# Shaping a helical minibinder against a TIGR03067 domain

How can a small helical protein grip a surface where nonpolar side chains lie among charged groups and glycine-containing loops? It has to cover the greasy patches without stranding polar groups away from water. That is the problem posed by this site, built from strands and loops, on a TIGR03067 domain-containing protein from Planctomycetota.

Target sequence: MRKVLLAVCLLTAAIGLSRADEPKTDAAKKKAADKALETFAGTWDMVSVQPEGATKQARRLVFRADGTYAAQDKDGKELWAGTFELDPTANPKIWDHRSNESKKKGGDALGVYELDGDKLKLCAVGGAWKDKQWVGKPRPSEFSLKAADVVIELQRVKP

The binder has 65 residues, arranged as two helices joined by a loop.

Starting binder: MSKEELKRMLEIVQERIRELRYFIAQTSSMFGGPKSSSTEVEREEAIEELAIFEELEDYLEEELA

Modelled complex:
Amino acid sequence: MRKVLLAVCLLTAAIGLSRADEPKTDAAKKKAADKALETFAGTWDMVSVQPEGATKQARRLVFRADGTYAAQDKDGKELWAGTFELDPTANPKIWDHRSNESKKKGGDALGVYELDGDKLKLCAVGGAWKDKQWVGKPRPSEFSLKAADVVIELQRVKP
Amino acid sequence: MSKEELKRMLEIVQERIRELRYFIAQTSSMFGGPKSSSTEVEREEAIEELAIFEELEDYLEEELA
């Protein structure tokens, strides 16, 4: 009786230690995100914007591996800038965005992306973060104007 | 209501949806956001109206199916 009970407790403790893999899962997500940031890094031309004209004068996005971005006009003049975060382990893959020039506290975007070599598809909804809670439309589940405020297709500019 | 009348209503609804989507996108936080509190309110109202019109579009499309 006592020896069997101790063996059950030890097995339970070992199973419990295996369940502590949640920190390793978080580390795996960060590693994947960092690698995705390196893949995103570069200059990207907007080849399609829905609705048309939604990005105003912006024609390019410059992404950097440190998680910063800039929007540029057709001549390379910076229009606004901010930060972005990726989660390539999600489905659809997550692209979140904060602008430095937002007038609202946490006036931000929740988005998703699909990356295929030198082609990138993004879509997002605008809103705000209030105390770690999103206030706005939900993150898009598909690349359509029924799910998103904007849908953008981009092509990488070769150096 | 005739199929012709439903198609005309759908066209009107879809035109309003396009206008609302354009305004909502143009005032998106991704592009600097609303410039004033009055535009912020107008944007919130447009989002609410868009949801209503999208439900109406779904209804009309189902009736025409």

Every structure and outcome here comes from computational prediction, and none from a laboratory measurement. Each round applies mutations to the template, meaning the best design so far, and is judged against it.

## Round 1: R21K+I24L+F31I

R21K+I24L+F31I gives a large predicted loss. In the template's first helix, Arg21 lies against target Leu145 and hydrogen-bonds to its backbone, while Ile24 meets target Asp149. In the binder loop, Phe31 rests on target Thr55, Trp80 and Val150. The mutations preserve charge and nonpolar character, yet the variant cannot be placed reliably. Shape may therefore matter at one or more of these positions.

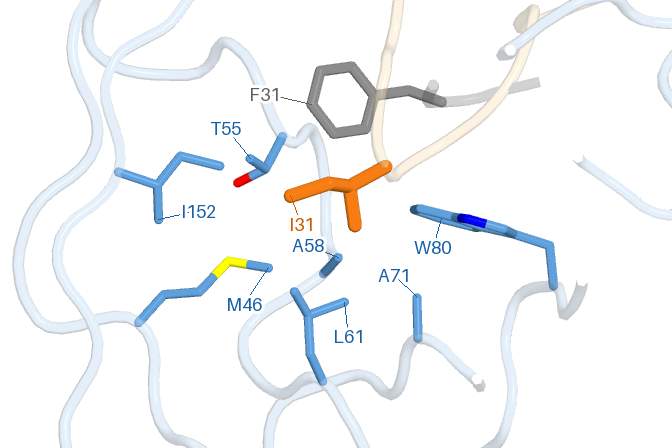
F31I, with the old side chain in gray, the new one in orange and target residues, including Thr55 and Trp80, in blue. Here and below, any dashes link polar atoms that lie close in one sampled model; the text counts only contacts that most of the models share.

## Round 2: F31K+I47V+E57D

F31K+I47V+E57D is predicted to bind far worse. Ile47 and Glu57, on the second helix, only graze target Lys137 and Lys146, respectively. The likelier cause is trading the Phe31 ring for a charge beside target Trp80 and Val150, though no dependable complex emerges to confirm this.

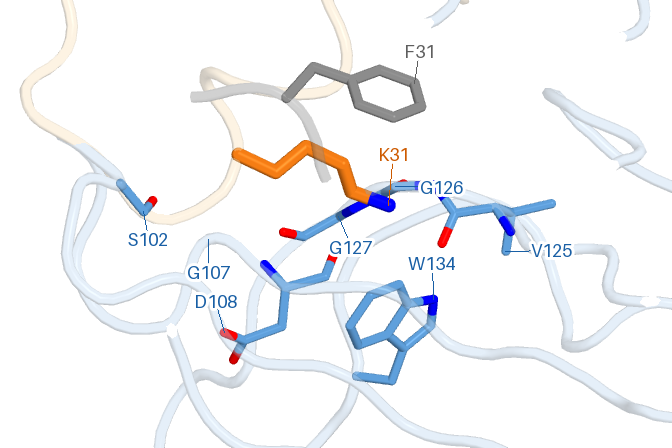
F31K laid onto the template's pose, with target residues including Asp108, Val125 and Trp134.

## Round 3: E11A+P34K+S38A

With E11A+P34K+S38A, predicted affinity is essentially unchanged. None of these positions holds a lasting target contact before or after. The binder does shift: Ser29 gains a backbone hydrogen bond with target Gly107, Arg21 loses its bond to target Leu145, and Met30 leaves target His97. These changes may offset one another, and the template stays.

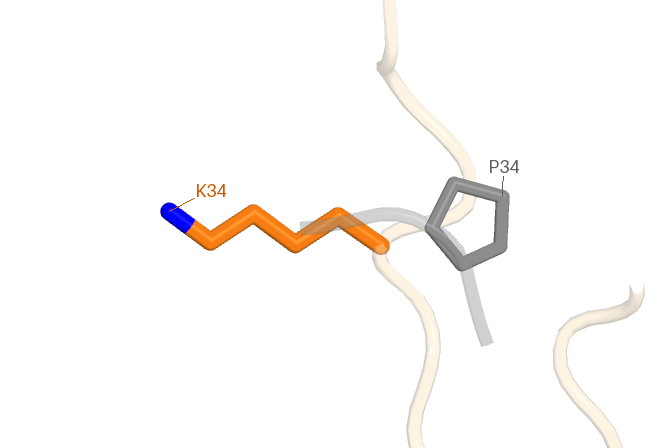
P34K, with no target residue near enough to draw.

## Round 4: R21V+G32A+E54P

R21V+G32A+E54P is predicted to diminish binding sharply, and its placement is uncertain. Valine cannot reproduce the Arg21 side-chain hydrogen bond to target Leu145. Binder Gly32 and Glu54 have only marginal contacts, but alanine could restrict the loop and proline could disrupt the second helix. Any of the three might be responsible.

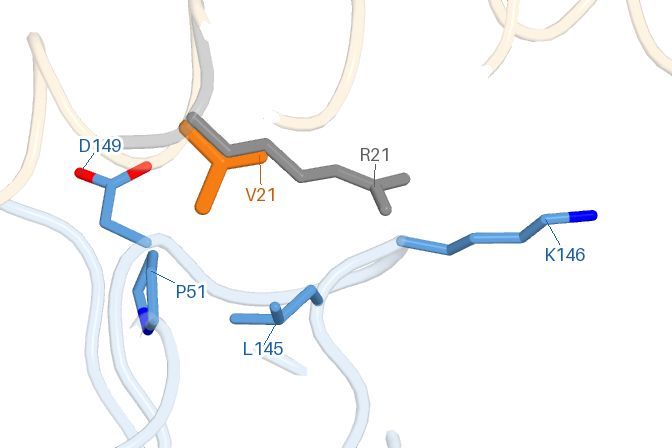
R21V laid onto the template's pose, with target Pro51, Leu145, Lys146 and Asp149.

## Round 5: Y22L

Y22L gives a predicted gain. Like the tyrosine it replaces in the first helix, Leu22 sits against target Gly53. Nearby, binder Ala25 gains contact with target Ala54, although Arg21 loses its hydrogen bond to target Leu145. The smaller nonpolar side chain may let the helix settle more closely against the target loop. This variant becomes the template.

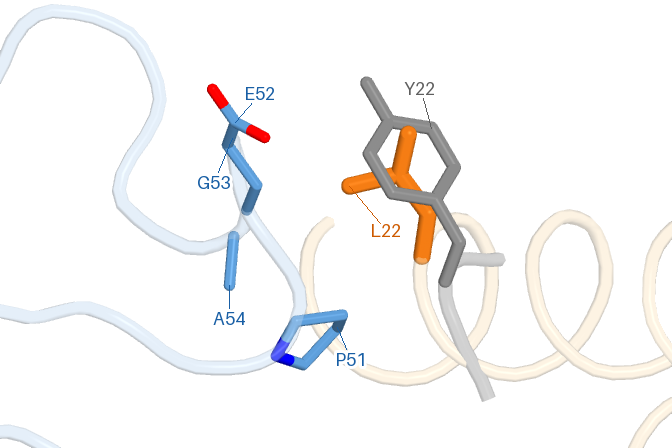
Y22L beside target Pro51, Glu52, Gly53 and Ala54.

## Round 6: L22F+G32I+R43M

L22F+G32I+R43M is a much poorer predicted binder. It returns a ring to the position facing target Gly53, puts a branched residue in place of a loop glycine, and removes the charge that pairs Arg43, on the second helix, with target Asp149. Without a trustworthy model of the complex, the cause stays open.

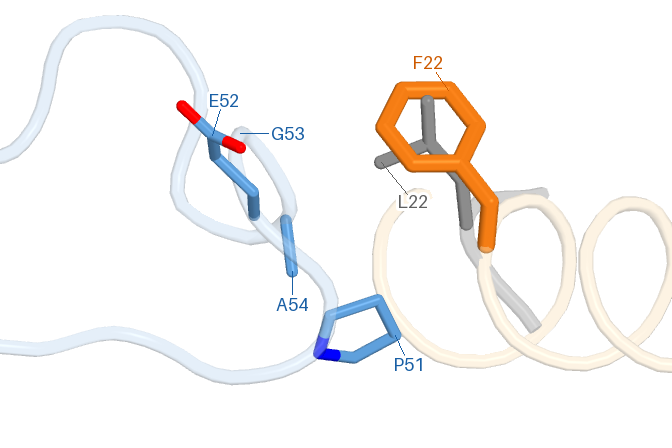
L22F with the target loop from Pro51 to Ala54.

## Round 7: L22I+I24K+R43S

Predicted affinity is lower for L22I+I24K+R43S. Ile22 contacts target Pro51 instead of Gly53. The salt bridge to target Asp149 passes from binder Arg43 to Lys24, leaving Ser43 without a partner, but Lys24 also approaches the like charge of target Lys137. That repulsion may contribute, as may the loss of a hydrogen bond from binder Ser29 to the backbone of target Asp108.

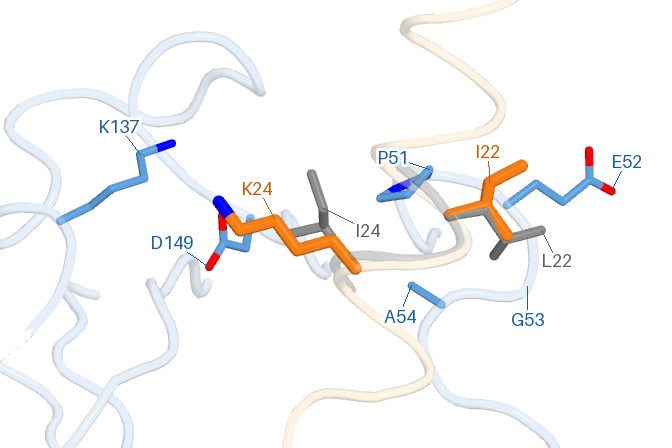
L22I and I24K with target residues including Pro51, Gly53, Lys137 and Asp149.

## Round 8: Q26P

Q26P alone produces a large predicted loss. Late in the first helix, Gln26 lies against target Ala54 and Lys56, hydrogen-bonds to the backbone of target Gly53, and uses its own backbone to bond to that lysine. Proline lacks both the side-chain amide and the backbone NH, so it probably costs a polar contact and distorts the helix. No reliable binding arrangement remains.

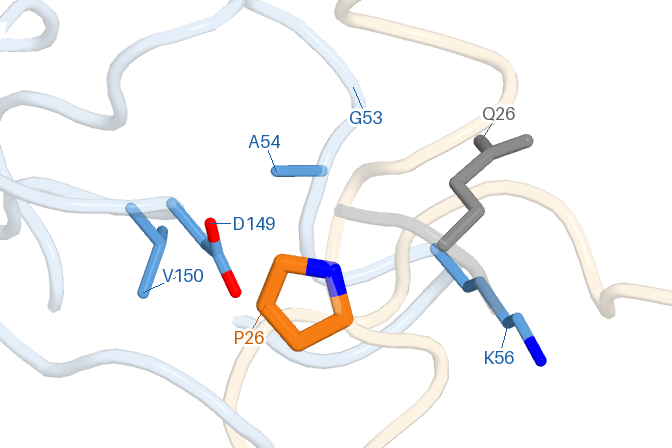
Q26P laid onto the template's pose, with target residues including Gly53, Ala54 and Lys56.

## Round 9: A25R

A25R is predicted to bind far worse. In the template, the Ala25 methyl group nestles against target Pro51 and Ala54. The arginine variant finds no convincing placement, which suggests that this close, nonpolar contact cannot accommodate a long, charged side chain.

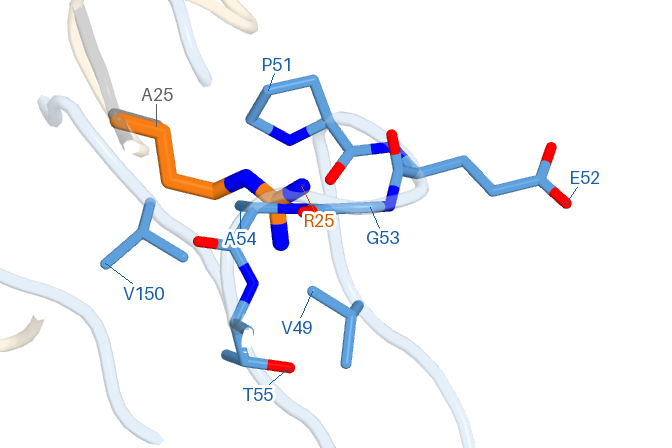
A25R laid onto the template's pose, with target residues including Pro51, Ala54 and Val150.

## Round 10: Q26L+E54D+D58E

Q26L+E54D+D58E is a poorer predicted binder. Leu26 keeps the contacts with target Ala54 and Lys56 but loses the hydrogen bonds of Gln26. On the second helix, Asp54 remains peripheral, and Glu58 fails to keep the Asp58 salt bridge to target Lys146. These polar losses plausibly outweigh new contacts from binder Ser29 and Met30 to target Gly107 and Gly126.

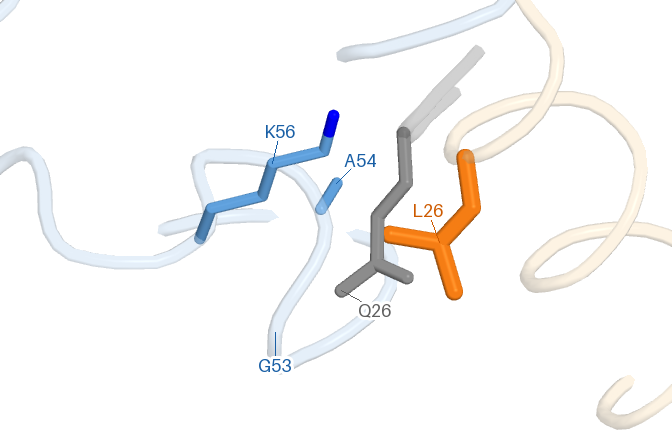
Q26L beside target Gly53, Ala54 and Lys56.

## Round 11: F31Y

F31Y leaves predicted binding about level. The ring stays against target Thr55 and Trp80, while tyrosine adds contact with target Lys56 and a hydrogen bond to the backbone of target Ala54. That bond may only repay the cost of taking a hydroxyl out of water. The template keeps Phe31.

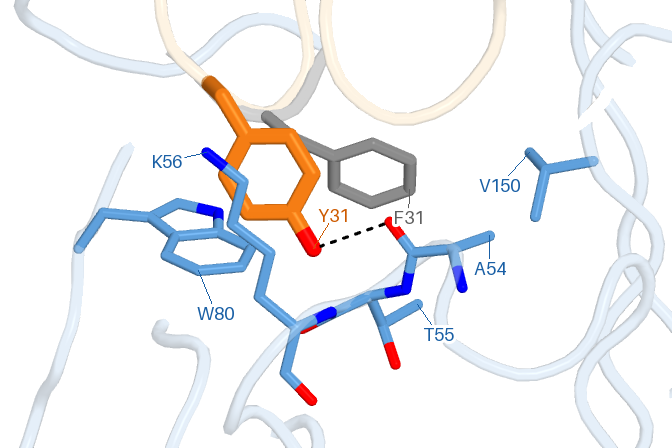
F31Y among target Ala54, Thr55, Lys56, Trp80 and Val150.

## Round 12: R21L+L22V+R43H

Predicted affinity is much lower with R21L+L22V+R43H. In the template, Arg21 lies along target Pro51 and Leu145, Leu22 covers target Gly53, and Arg43 pairs with target Asp149. Every replacement is shorter, and positive charge is lost as well. Reduced reach is a possible cause, but the variant's contacts are too uncertain to read.

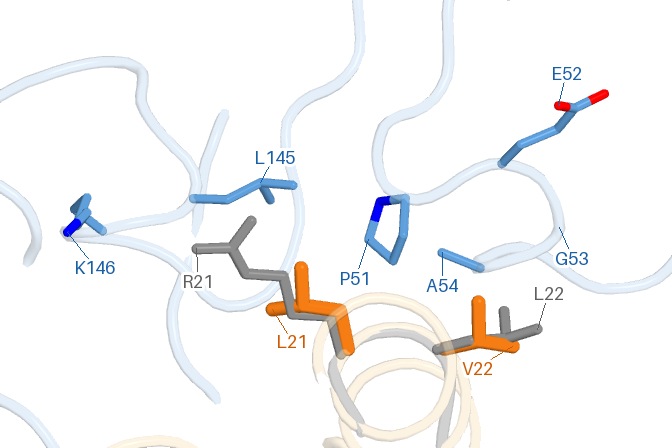
R21L and L22V laid onto the template's pose, with target residues including Pro51, Gly53 and Leu145.

## Round 13: A25M+S28T+E54P

A25M+S28T+E54P brings a large predicted loss, with no well-defined complex. Methionine may crowd the space that Ala25 fills beside target Pro51 and Ala54, echoing round 9. However, Pro54 could damage the binder's second helix, and Thr28 adds branching where Ser28 skims target Gly126 and Asp149, so the size argument is not isolated.

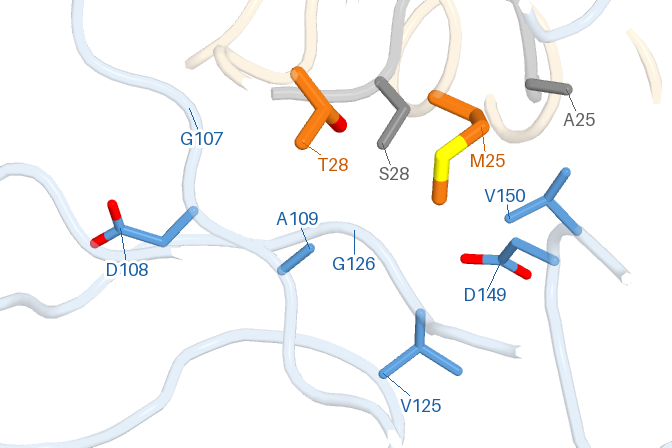
A25M and S28T with target residues including Gly126, Asp149 and Val150.

## Round 14: S29E+P34K+K35V

S29E+P34K+K35V, all in the binder loop, is predicted to boost binding. Ser29 hydrogen-bonds with target Ser102 and the backbones of target Asp108 and Gly127. Glu29 instead forms a salt bridge with target Lys105, rests against target Ser102 and bonds through its backbone to target Ser99. Lys34 gives up the backbone bond from Pro34 to target Lys105, which Val35 just brushes, and binder Met30 loses contact with target His97.

The new charge pair is an appealing explanation, but it is not tested alone. All three mutations enter the template.

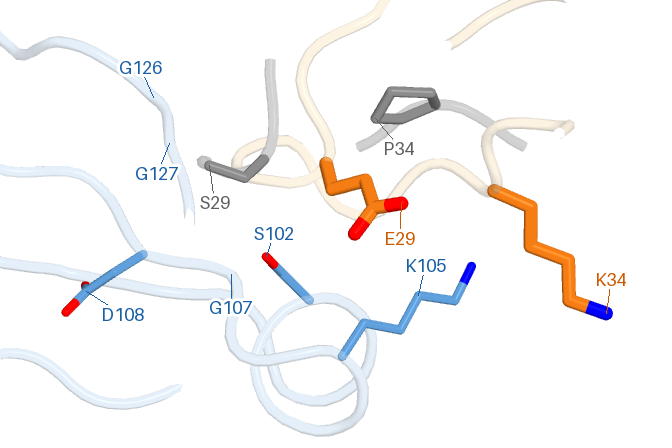
S29E and P34K with target residues including Ser102, Lys105 and Asp108.

## Round 15: R21W+F31W+G32I

R21W+F31W+G32I is a far poorer predicted binder. It adds bulk where Arg21 meets target Pro51 and Leu145, where Phe31 meets target Thr55, Trp80 and Val150, and where Gly32 skirts that same tryptophan. Crowding or a strained loop could explain why the variant cannot be positioned with confidence.

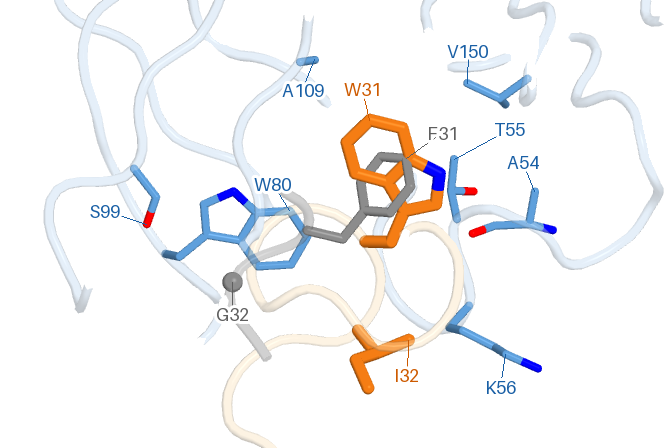
F31W and G32I with target residues including Thr55, Trp80, Ser99 and Val150.

## Round 16: L22K+F31W+E57D

L22K+F31W+E57D is predicted to bind worse. Lys22 trades leucine's contacts with target Pro51 and Gly53 for a salt bridge to target Glu52. Trp31 keeps target Thr55 and Trp80 and bonds to the backbone of target Ala54, but loses target Val150. Binder Asp57 stays marginal. The binder shifts, costing Gln26 its hold on target Gly53 and Ala54, and Glu29 its bond to target Ser99. The new polar contacts apparently do not compensate for the disturbed fit.

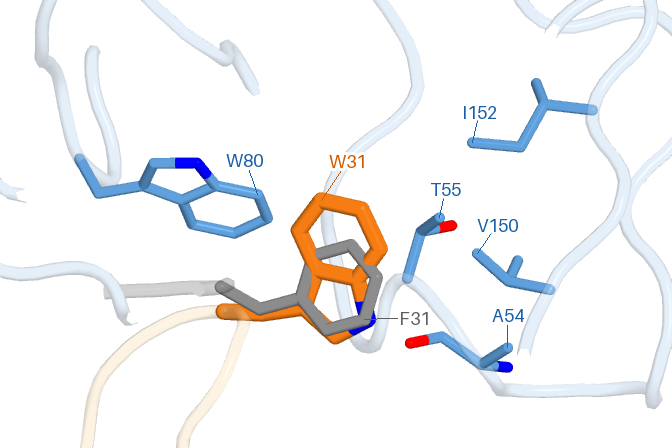
F31W among target Ala54, Thr55, Trp80, Val150 and Ile152.

## Round 17: R8I+V13T+E15A

R8I+V13T+E15A makes no appreciable difference to predicted affinity. These first-helix positions have no persistent contact with the target in either design, which fits their tolerance of altered charge and polarity. The mutations are not carried forward.

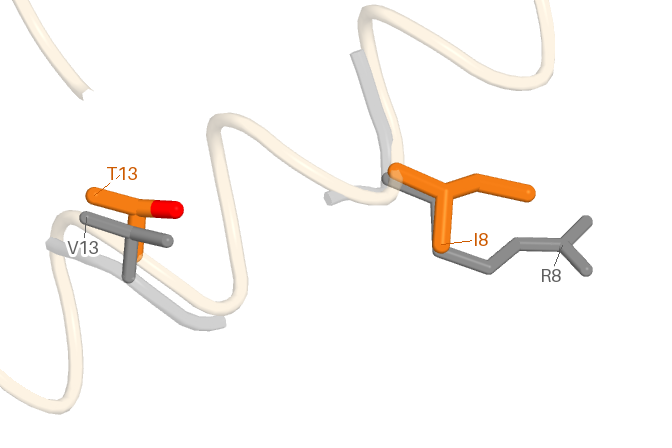
R8I and V13T, with no target residue near enough to draw.

## Round 18: K3R+I24Y+V41K

Predicted affinity is higher with K3R+I24Y+V41K. Ile24 makes only glancing contact with target Asp149 in this template, whereas Tyr24 lies against it. Binder positions 3 and 41 stay out of steady contact, so the broader ring is the likeliest contributor, though it is not isolated. The gain comes even as binder Arg43 loses its salt bridge to target Asp149 and Glu29 loses its contacts with target Ser99 and Ser102. The template takes all three mutations.

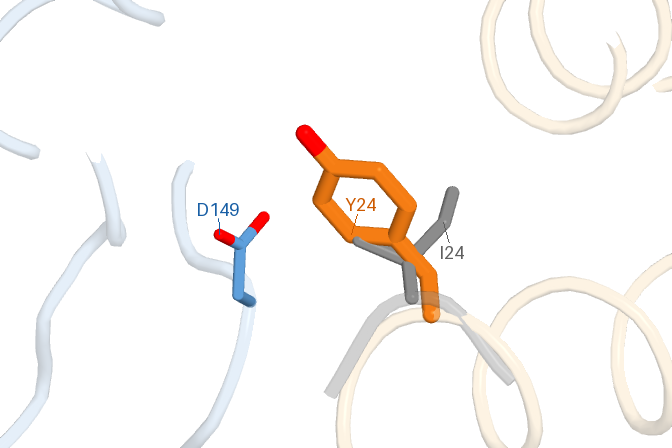
I24Y beside target Asp149.

## Round 19: R21N+L22F+M30Q

R21N+L22F+M30Q is predicted to diminish binding greatly. Met30, in the binder loop, sits against target Ala109, Val125 and Val150, a nonpolar patch that should suit glutamine's amide poorly. Asn21 also shortens the side chain facing target Leu145, and Phe22 enlarges the one facing target Pro51 and Gly53. No credible complex is available to separate these effects.

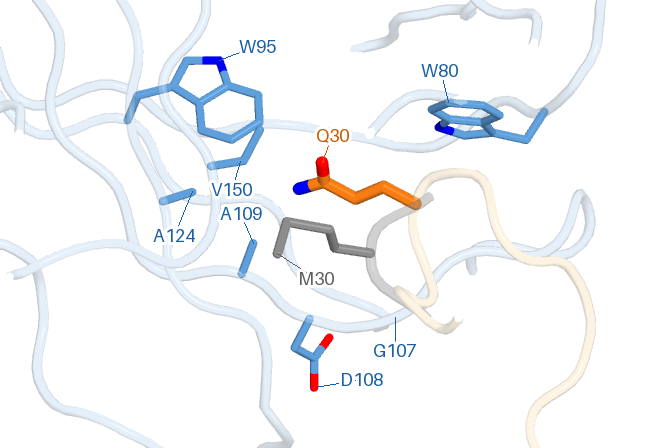
M30Q laid onto the template's pose, with target residues including Trp80, Ala109, Ala124 and Val150.

## The resulting design

The best design is the template from round 18, carrying K3R+Y22L+I24Y+S29E+P34K+K35V+V41K. It is a far better predicted binder than the start, and its interface is modelled with confidence.

Final binder: MSREELKRMLEIVQERIRELRLFYAQTSEMFGGKVSSSTEKEREEAIEELAIFEELEDYLEEELA

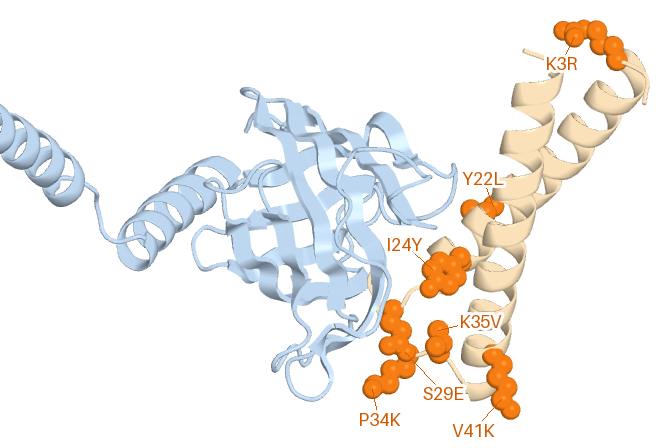
The whole final complex, with the target in pale blue, the binder in pale orange and side chains that differ from the start as orange spheres.

## What this target wants from a binder

The predictions favor a first helix fitted closely to the target loop from Pro51 to Lys56. At binder position 22, leucine does better than tyrosine. Position 25 appears to need a small side chain such as alanine, and Gln26 supplies both surface contact and hydrogen bonds. Alongside them, binder Tyr24 covers target Asp149 and Arg21 reaches target Leu145. Every variant replacing Arg21 fares much worse, though always with other mutations present.

In the binder loop, the predictions favor nonpolar Met30 against target Ala109, Val125 and Val150, and an aromatic ring at position 31 against target Thr55 and Trp80, where phenylalanine and tyrosine do about equally well. Acidic residues facing target lysines may help: binder Asp58 pairs with target Lys146 in the final model, and Glu29 pairs with target Lys105 when introduced, although that pair is not among the final model's main contacts.

The predictions most clearly disfavor arginine at binder position 25 and proline at 26. Combined mutations also argue, less directly, against proline in the second helix, replacing Gly32, making position 30 polar and removing the ring at 31. They give little reason to add a hydrogen bond or salt bridge at the expense of the close fit against the target loop.